# Changing a nanobody against endoribonuclease YbeY

The target was endoribonuclease YbeY from Clostridia: MEIFIENIQDKIEITDEILELMEKAIKMCLEHEKFEYPYEVSIILTDNEKIREINYEQRNIDKPTDVLSFPIVDMYDGVIKSSQGDFDLDEGRIILGDILISMEKAKEQSMEYGHSFERELIFLLTHGVFHLLGYDHDTPEREKKMFEKQEAILKSLNLERN

The starting nanobody, numbered sequentially like the target, was: QVQLVESGGGLVRPGGSLRLSCAASGSLSSMSRVGWYRQAPGKQRELVARIIILDITIYADSVKGRFTISRDNAKNAVYLQMNSLKPEDTAVYYCNARVTASGGQSYWGQGTQVTVSS

Modelled complex:
């Protein structure tokens, strides 16, 4: 597997410990889903200004958000639904997609909710990963399912408080 | 239909530089992702560098600080500037582009050989 984490912001310090935690969380999400293919995923660490710009360009919403996900492979509830797209890279890795996280929003939300920064960051990251895997929160039942999967990962990482 | 043709490969000494170019025969202006991959003999193809939305660039750890990807939509071209080359950079380098929207077709060039050797 290959996990790319690219930091393009300078508002929040990124430590090696945080990077290692993020990589571990991603691996646990894929293992939890029994995703058996070689994969790659890209994580872009942004600020509020940059993610607002992307949110406007891609979703026509002119305000910052905490996380954006851009799937490449077509998936539904953890199951691959398409043999097209980046499956023609079958000599390489399945490209899951890109996840953009505002580090500023993660910090703001951690303080608002009374969580550690690490818990909030990993919650947003796992939200993005499960979204790339085709989970969604468009119904109450799907929202509960997705939230339960995220909380299971956080529990395994000793990040479950609050 | 888009065809991608790489050029600029060759033999270079360690510490040297090369600039790869990828010319497209179709429109790249609506490509959602463009990038460079490489494959050494007996190894899987791996990402080197990629441009995604809003010209955000992603690099493999092994090339960060040494390689720079860029695109010129007016010339329908993607470039890879490779500096401080090392023997482990020896590979066939492939240009890749994905046209708009989920499920859009991915296109590959035929590759250009880069050899870094004394």
């Amino acid at each position: 597997m290959e996990i790319f984490i690219e930091n393009i912001q300078d508002k929040i310090e990124i430590t090696d410990e945080i990077l290692e935690l993020m990589e571990k969380a991603i691996k646990m999400c894929l293992e939890h889903e029994k995703f058996e293919y070689p994969y790659e995923v890209s994580i872009i660490l942004t600020d509020n200004e940059k993610i607002r710009e992307i949110n406007y360009e891609q979703r026509n919403i002119d305000k910052p958000t905490d996380v954006l996900s851009f799937p490449i492979v077509d998936m539904y509830d953890g199951v691959i639904k398409s043999s097209q797209g980046d499956f023609d890279l079958d000599e390489g890795r399945i490209i899951l997609g890109d996840i953009l996280i505002s580090m500023e929003k993660a910090k703001e939300q951690s303080m608002e909710y009374g969580h550690s920064f690490e818990r909030e960051l990993i919650f947003l990251l796992t939200h993005g990963v499960f979204h790339l895997l085709g989970y969604d929160h468009d119904t109450p039942e799907r929202e509960k399912k997705m939230f339960e999967k995220q909380e299971a990962i956080l529990k395994s990482l000793n990040l479950e408080r609050n | 239909q888009v065809q991608l043709v790489e050029s600029g490969g060759g033999l270079v000494r360690p510490g040297g530089s090369l600039r790869l170019s990828c010319a497209a025969s179709g429109s790249l202006s609506s490509m959602s992702r463009v990038g460079w991959y490489r494959q050494a003999p007996g190894k899987q193809r791996e990402l080197v560098a990629r441009i995604i939305i809003l010209d955000i660039t992603i690099y493999a750890d092994s090339v960060k600080g040494r390689f720079t990807i860029s695109r010129d939509n007016a010339k329908n071209a993607v470039y890879l500037q490779m500096n401080s080359l090392k023997p482990e950079d020896t590979a066939v380098y492939y240009c890749n582009a994905r046209v708009t929207a989920s499920g859009g077709q991915s296109y590959w060039g035929q590759g250009t050989q880069v050899t870094v050797s004394s």

All structures and all effects on binding were computed, not measured.

## Trial 1: G104Y/S106N

G104Y/S106N left predicted binding basically where it was, and the parent sequence stood. Both CDR3 positions only grazed the target, G104 at G85 and S106 at D88. Y104 and N106 were just as peripheral, brushing target D86 and G85.

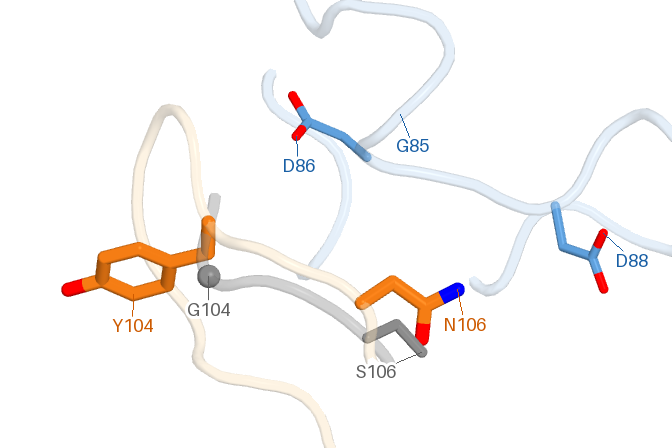
G104Y/S106N near target G85, D86 and D88, with old side chains gray, new ones orange and target residues blue. Only one of the repeated predictions is pictured each time, with dashes for its possible hydrogen bonds; the description keeps to bonds found in a majority of the models.

## Trial 2: I56P/T57D

With I56P/T57D, predicted affinity fell far below that of the parent sequence. In CDR2, I56 had rested against target I8, I44 and K50, while T57 skimmed target E6. The variant could not be placed reliably. Proline may have distorted the loop, or aspartate may have repelled E6.

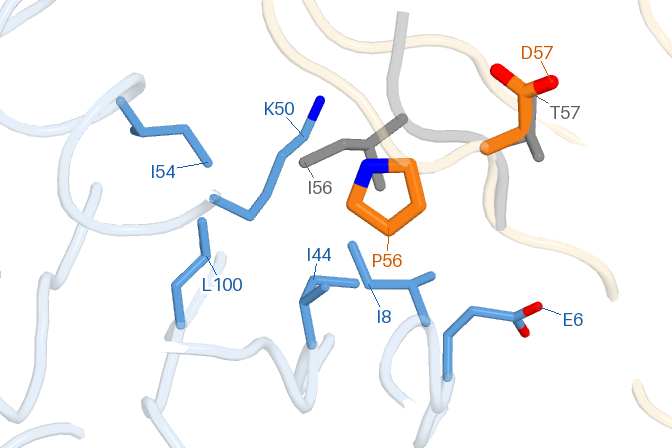
I56P/T57D laid onto the earlier pose, with target E6, I8, I44 and K50.

## Trial 3: I53S

Once I53S was made, the modelled interaction was severely undermined. This CDR2 isoleucine had lain against target Q58 and F70, and no dependable pose emerged without it. Serine was probably too small and polar to cover the aromatic ring.

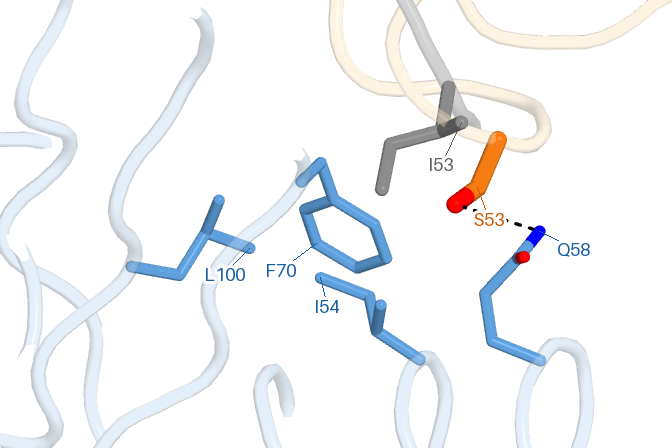
I53S with target I54, Q58, F70 and L100.

## Trial 4: R50Y

In the R50Y variant, the predicted interaction was preserved, though the change was not kept. CDR2 exchanged a salt bridge to target E40 for hydrogen bonds to target S42 and D98. Binder R33 and Y37 picked up E40, which may have evened the trade.

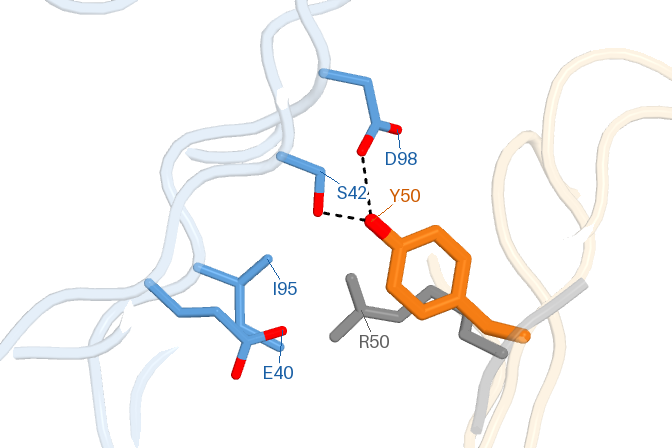
R50Y with target E40, S42, I95 and D98.

## Trial 5: L54I/I56N

A binder carrying L54I/I56N was expected to lose affinity. Binder L54 had touched target I54 and E57; its replacement met target I44, K50 and I54. N56 held on to target I44 but lost I8 and K50, and framework contacts with target F4 and E6 disappeared. Either change could have been responsible.

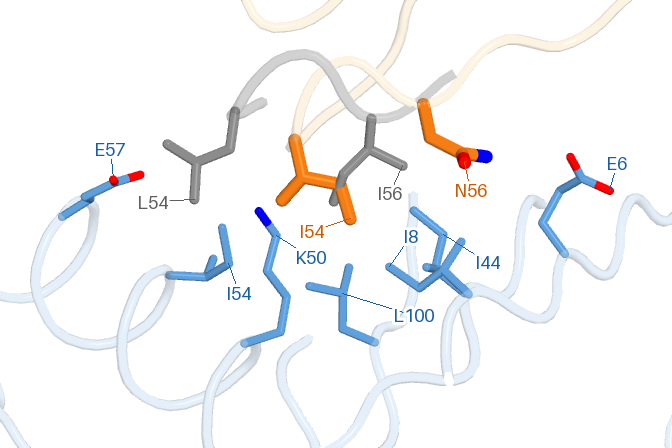
L54I/I56N with target I8, I44, K50, I54 and E57.

## Trial 6: I52E/I56M

The I52E/I56M variant was predicted to bind far less tightly than the parent sequence. In CDR2, I52 had sat against target I44 and D98, and I56 against target I8, I44 and K50. No convincing pose remained. A carboxylate beside D98 was a plausible cause, although methionine may have contributed.

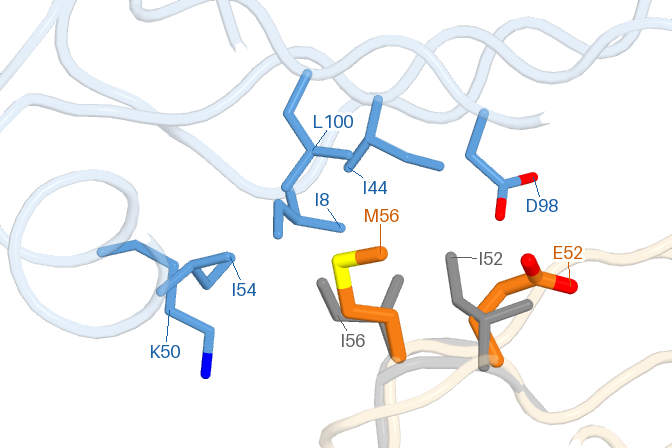
I52E/I56M laid onto the earlier pose, with target I8, I44, K50 and D98.

## Trial 7: I52S

I52S pushed predicted binding sharply downward. The complex became uncertain with this change alone, suggesting that a small hydroxyl side chain could not replace isoleucine's packing against target strand residues I44 and D98.

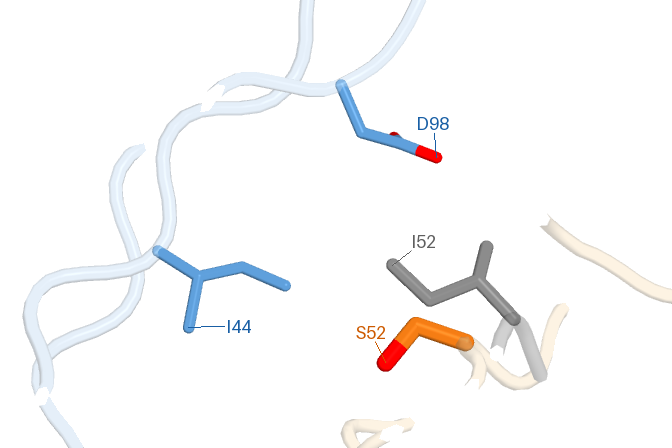
I52S with target I44 and D98.

## Trial 8: I53H/L54H

For I53H/L54H, computed affinity was greatly diminished versus the parent sequence. The original pair had covered target F70 and helix residues I54, E57 and Q58. The histidines gave no trustworthy placement, perhaps because their flat, polar rings fitted this surface poorly.

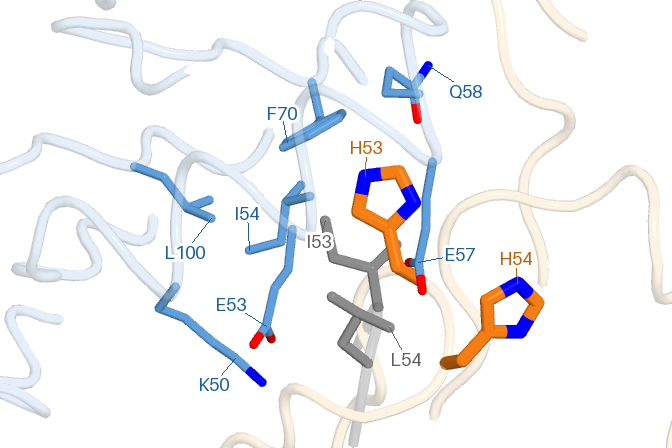
I53H/L54H with target I54, E57, Q58 and F70.

## Trial 9: I52R

With I52R in place, the predicted interaction was badly undermined. Arginine could in principle have paired with target D98, yet the binder found no settled position. Compact nonpolar packing on target I44 and D98 apparently mattered more than complementary charge.

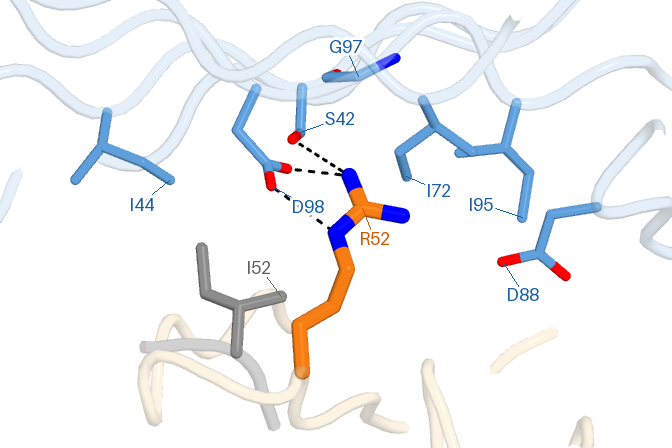
I52R with target S42, I44, I72 and D98.

## Trial 10: I52T/I53N

In the I52T/I53N variant, the modelled interaction was weakened. The binder sat differently, with both new side chains hydrogen bonding to target D98 and N53 also lying against target I72. These contacts seemingly did not repay the pair's lost packing on target I44, Q58 and F70.

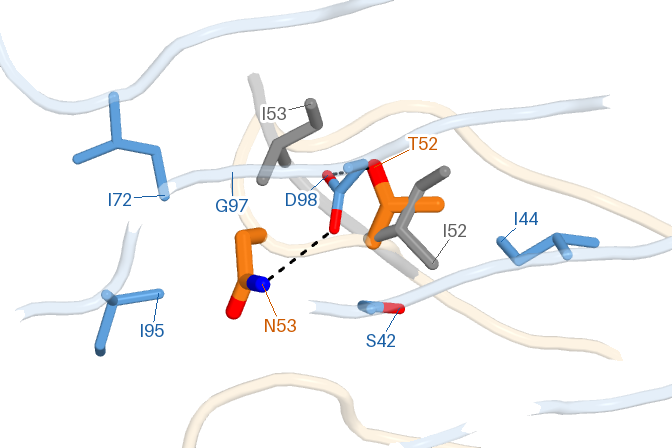
I52T/I53N with target I44, I72 and D98, the old binder laid onto the new pose.

## Trial 11: L54D

With the binder carrying L54D, predicted affinity held steady, and the parent sequence stayed. The pose shifted, and packing on target I54 and E57 gave way to a salt bridge with target K50. Repulsion from nearby target E53 and E57 may have offset that gain.

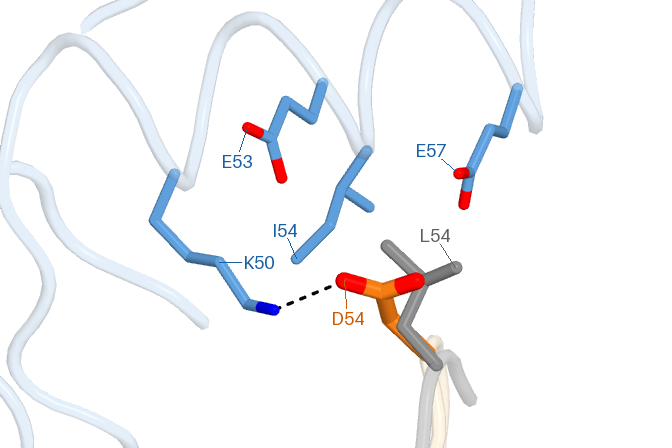
L54D with target K50, E53, I54 and E57.

## Trial 12: I58L/S106T

The I58L/S106T variant was computed to bind about as tightly as the parent sequence and was set aside. In CDR2, leucine kept isoleucine's contact with target I44 while trading F4 for E6. In CDR3, T106 gave up only a glancing contact with target D88.

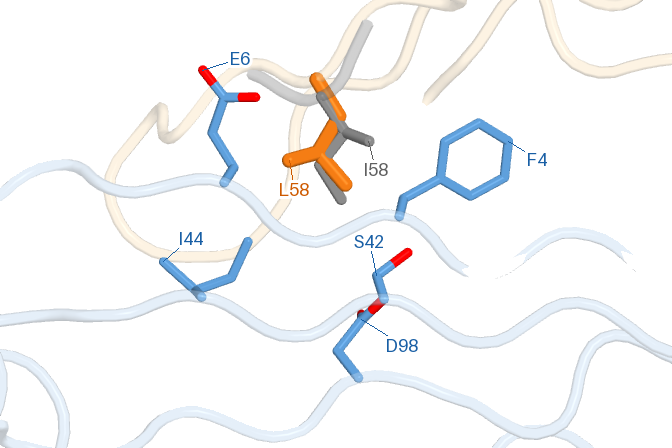
I58L with target F4, E6, S42 and I44.

## Trial 13: I56V/T57S

I56V/T57S pushed predicted binding upward and entered the parent sequence. Valine retained target I8 and I44 and exchanged K50 for E6, which S57, like T57, only brushed. Binder I53 gained target D98 and binder L54 gained target L100, although binder K64 lost its salt bridge to E6. Smaller side chains may have let CDR2 settle better, but neither change was tested alone.

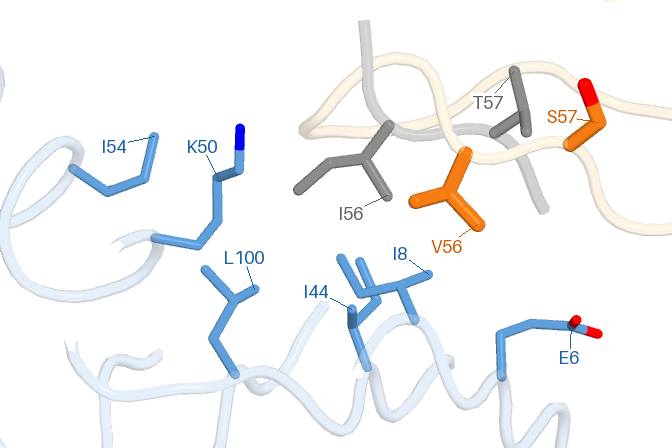
I56V/T57S with target E6, I8, I44, K50 and L100.

## Trial 14: L54N/S102G

After L54N/S102G, modelled affinity was lower than for the new parent sequence. L54 had been nestled against target K50, I54 and L100, whereas N54 made no lasting contact in the shifted pose. In CDR3, G102 lost serine's faint touch on target I72. Losing leucine's packing without aspartate's compensating salt bridge could explain this, though glycine may also have loosened CDR3.

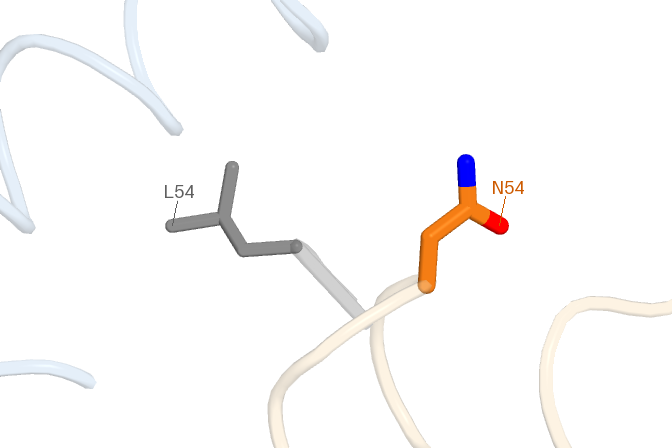
L54N, the old binder laid onto the new pose, with no target residue near enough to draw.

## Trial 15: T100Y

Once T100Y was made, the predicted interaction was strengthened, and the change was carried forward. T100 in CDR3 had lacked a stable partner. Tyrosine lay against target F70, I72 and D98 and hydrogen bonded to D98, its ring and hydroxyl apparently suiting a nonpolar patch beside an acid. Binder M31 also gained target Q58 and F70, and binder R33 formed a salt bridge with target E40.

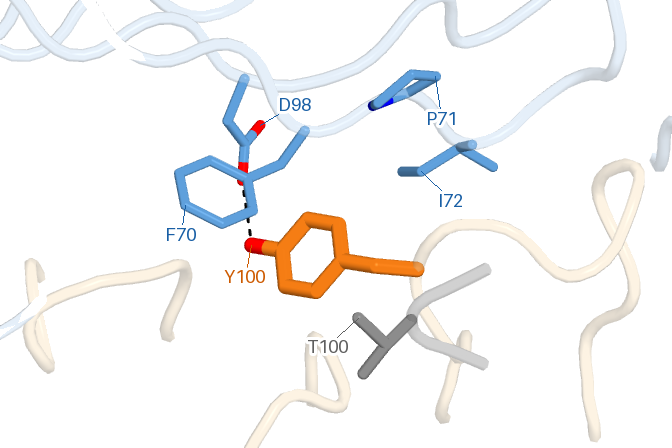
T100Y with target F70, P71, I72 and D98, the old binder laid onto the new pose.

## Trial 16: M31I/S106T

In the M31I/S106T variant, the computed interaction was weakened. In CDR1, isoleucine kept target Q58 but lost F70, perhaps lacking methionine's reach. S106 had by now acquired a hydrogen bond to target D88, which T106 did not make, so a previously tolerated change may have become costly. A backbone hydrogen bond between binder L47 and target E91 also went.

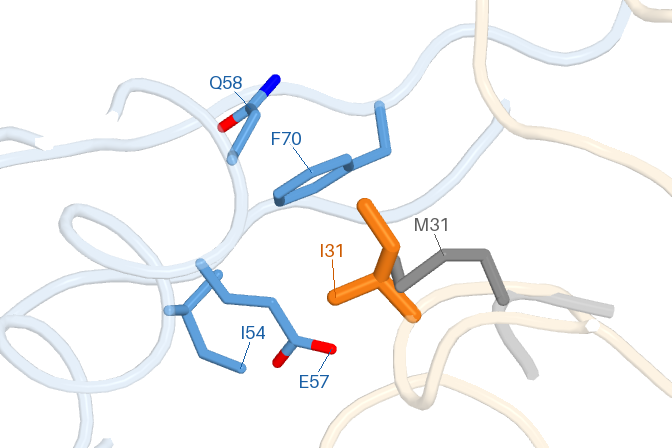
M31I with target I54, E57, Q58 and F70.

## Trial 17: V56I/G104R

A binder carrying V56I/G104R was predicted to suffer a large fall in affinity. I56 touched target E6, I8 and I44, just as valine had. R104 formed a salt bridge with target D74 in place of glycine's main-chain hydrogen bond to target I72. Binder M31, R33 and Y37 lost contacts with target F70, E40 and D90, respectively, suggesting a wider disturbance that could not be assigned to one change.

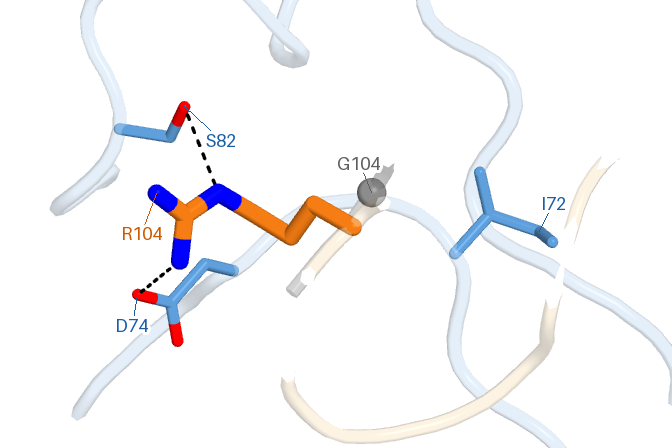
G104R with target I72, D74 and S82, the old binder laid onto the new pose.

## Trial 18: I58Q/S102P

The I58Q/S102P variant was predicted to bind more tightly than the parent sequence and replaced it. Binder Q58 traded packing on target F4 for hydrogen bonds to target E6 and S42. Where S102 had no consistent contact, proline met target P71 and D74 and may have stiffened CDR3. Together they apparently outweighed several losses, including binder G104's bond to target I72 and binder R33's bridge to target E40, as well as the approach of binder E46 to like-charged target E91.

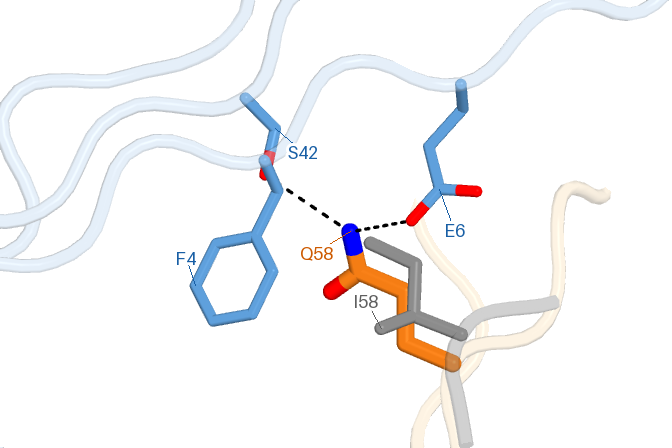
Binder I58Q with target F4, E6 and S42.

## I56V/T57S/I58Q/T100Y/S102P together

The best design, predicted to bind far better than the starting nanobody, was: QVQLVESGGGLVRPGGSLRLSCAASGSLSSMSRVGWYRQAPGKQRELVARIIILDVSQYADSVKGRFTISRDNAKNAVYLQMNSLKPEDTAVYYCNARVYAPGGQSYWGQGTQVTVSS

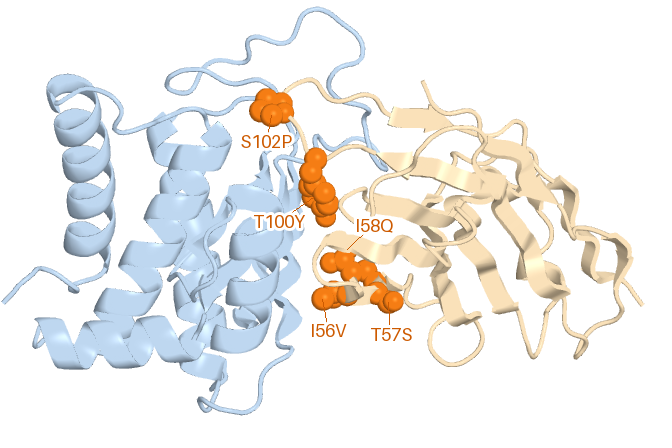
The whole final complex, with the target pale blue, the binder pale orange and side chains that differ from the start as orange spheres.

The predictions favored an aliphatic core in CDR2, with I52, I53, L54 and V56 covering target I8, I44, I54, F70 and L100. They also favored tyrosine at binder position 100, spanning target F70, I72 and D98. A hydrogen-bonding glutamine at 58 and proline at 102 were favored as a pair, as were the smaller V56 and S57.

Around that core, the final model placed binder M31 against the target helix and F70, and binder R33, R50 and R98 against target acids D98, E40, D90 and D88. CDR3 paired its backbone with target P71 and I72, while binder S106 hydrogen bonded to target D88.

The predictions argued most strongly against polar or charged side chains at binder positions 52 and 53. Position 54 was more forgiving, accepting an aspartate that reached target K50, and position 50 accepted tyrosine. I56P/T57D and V56I/G104R were strongly disfavored, and L54I/I56N, L54N/S102G and M31I/S106T less so, though these were judged only as pairs. Overall, the models rewarded new polar contacts only where the nonpolar core stayed in place.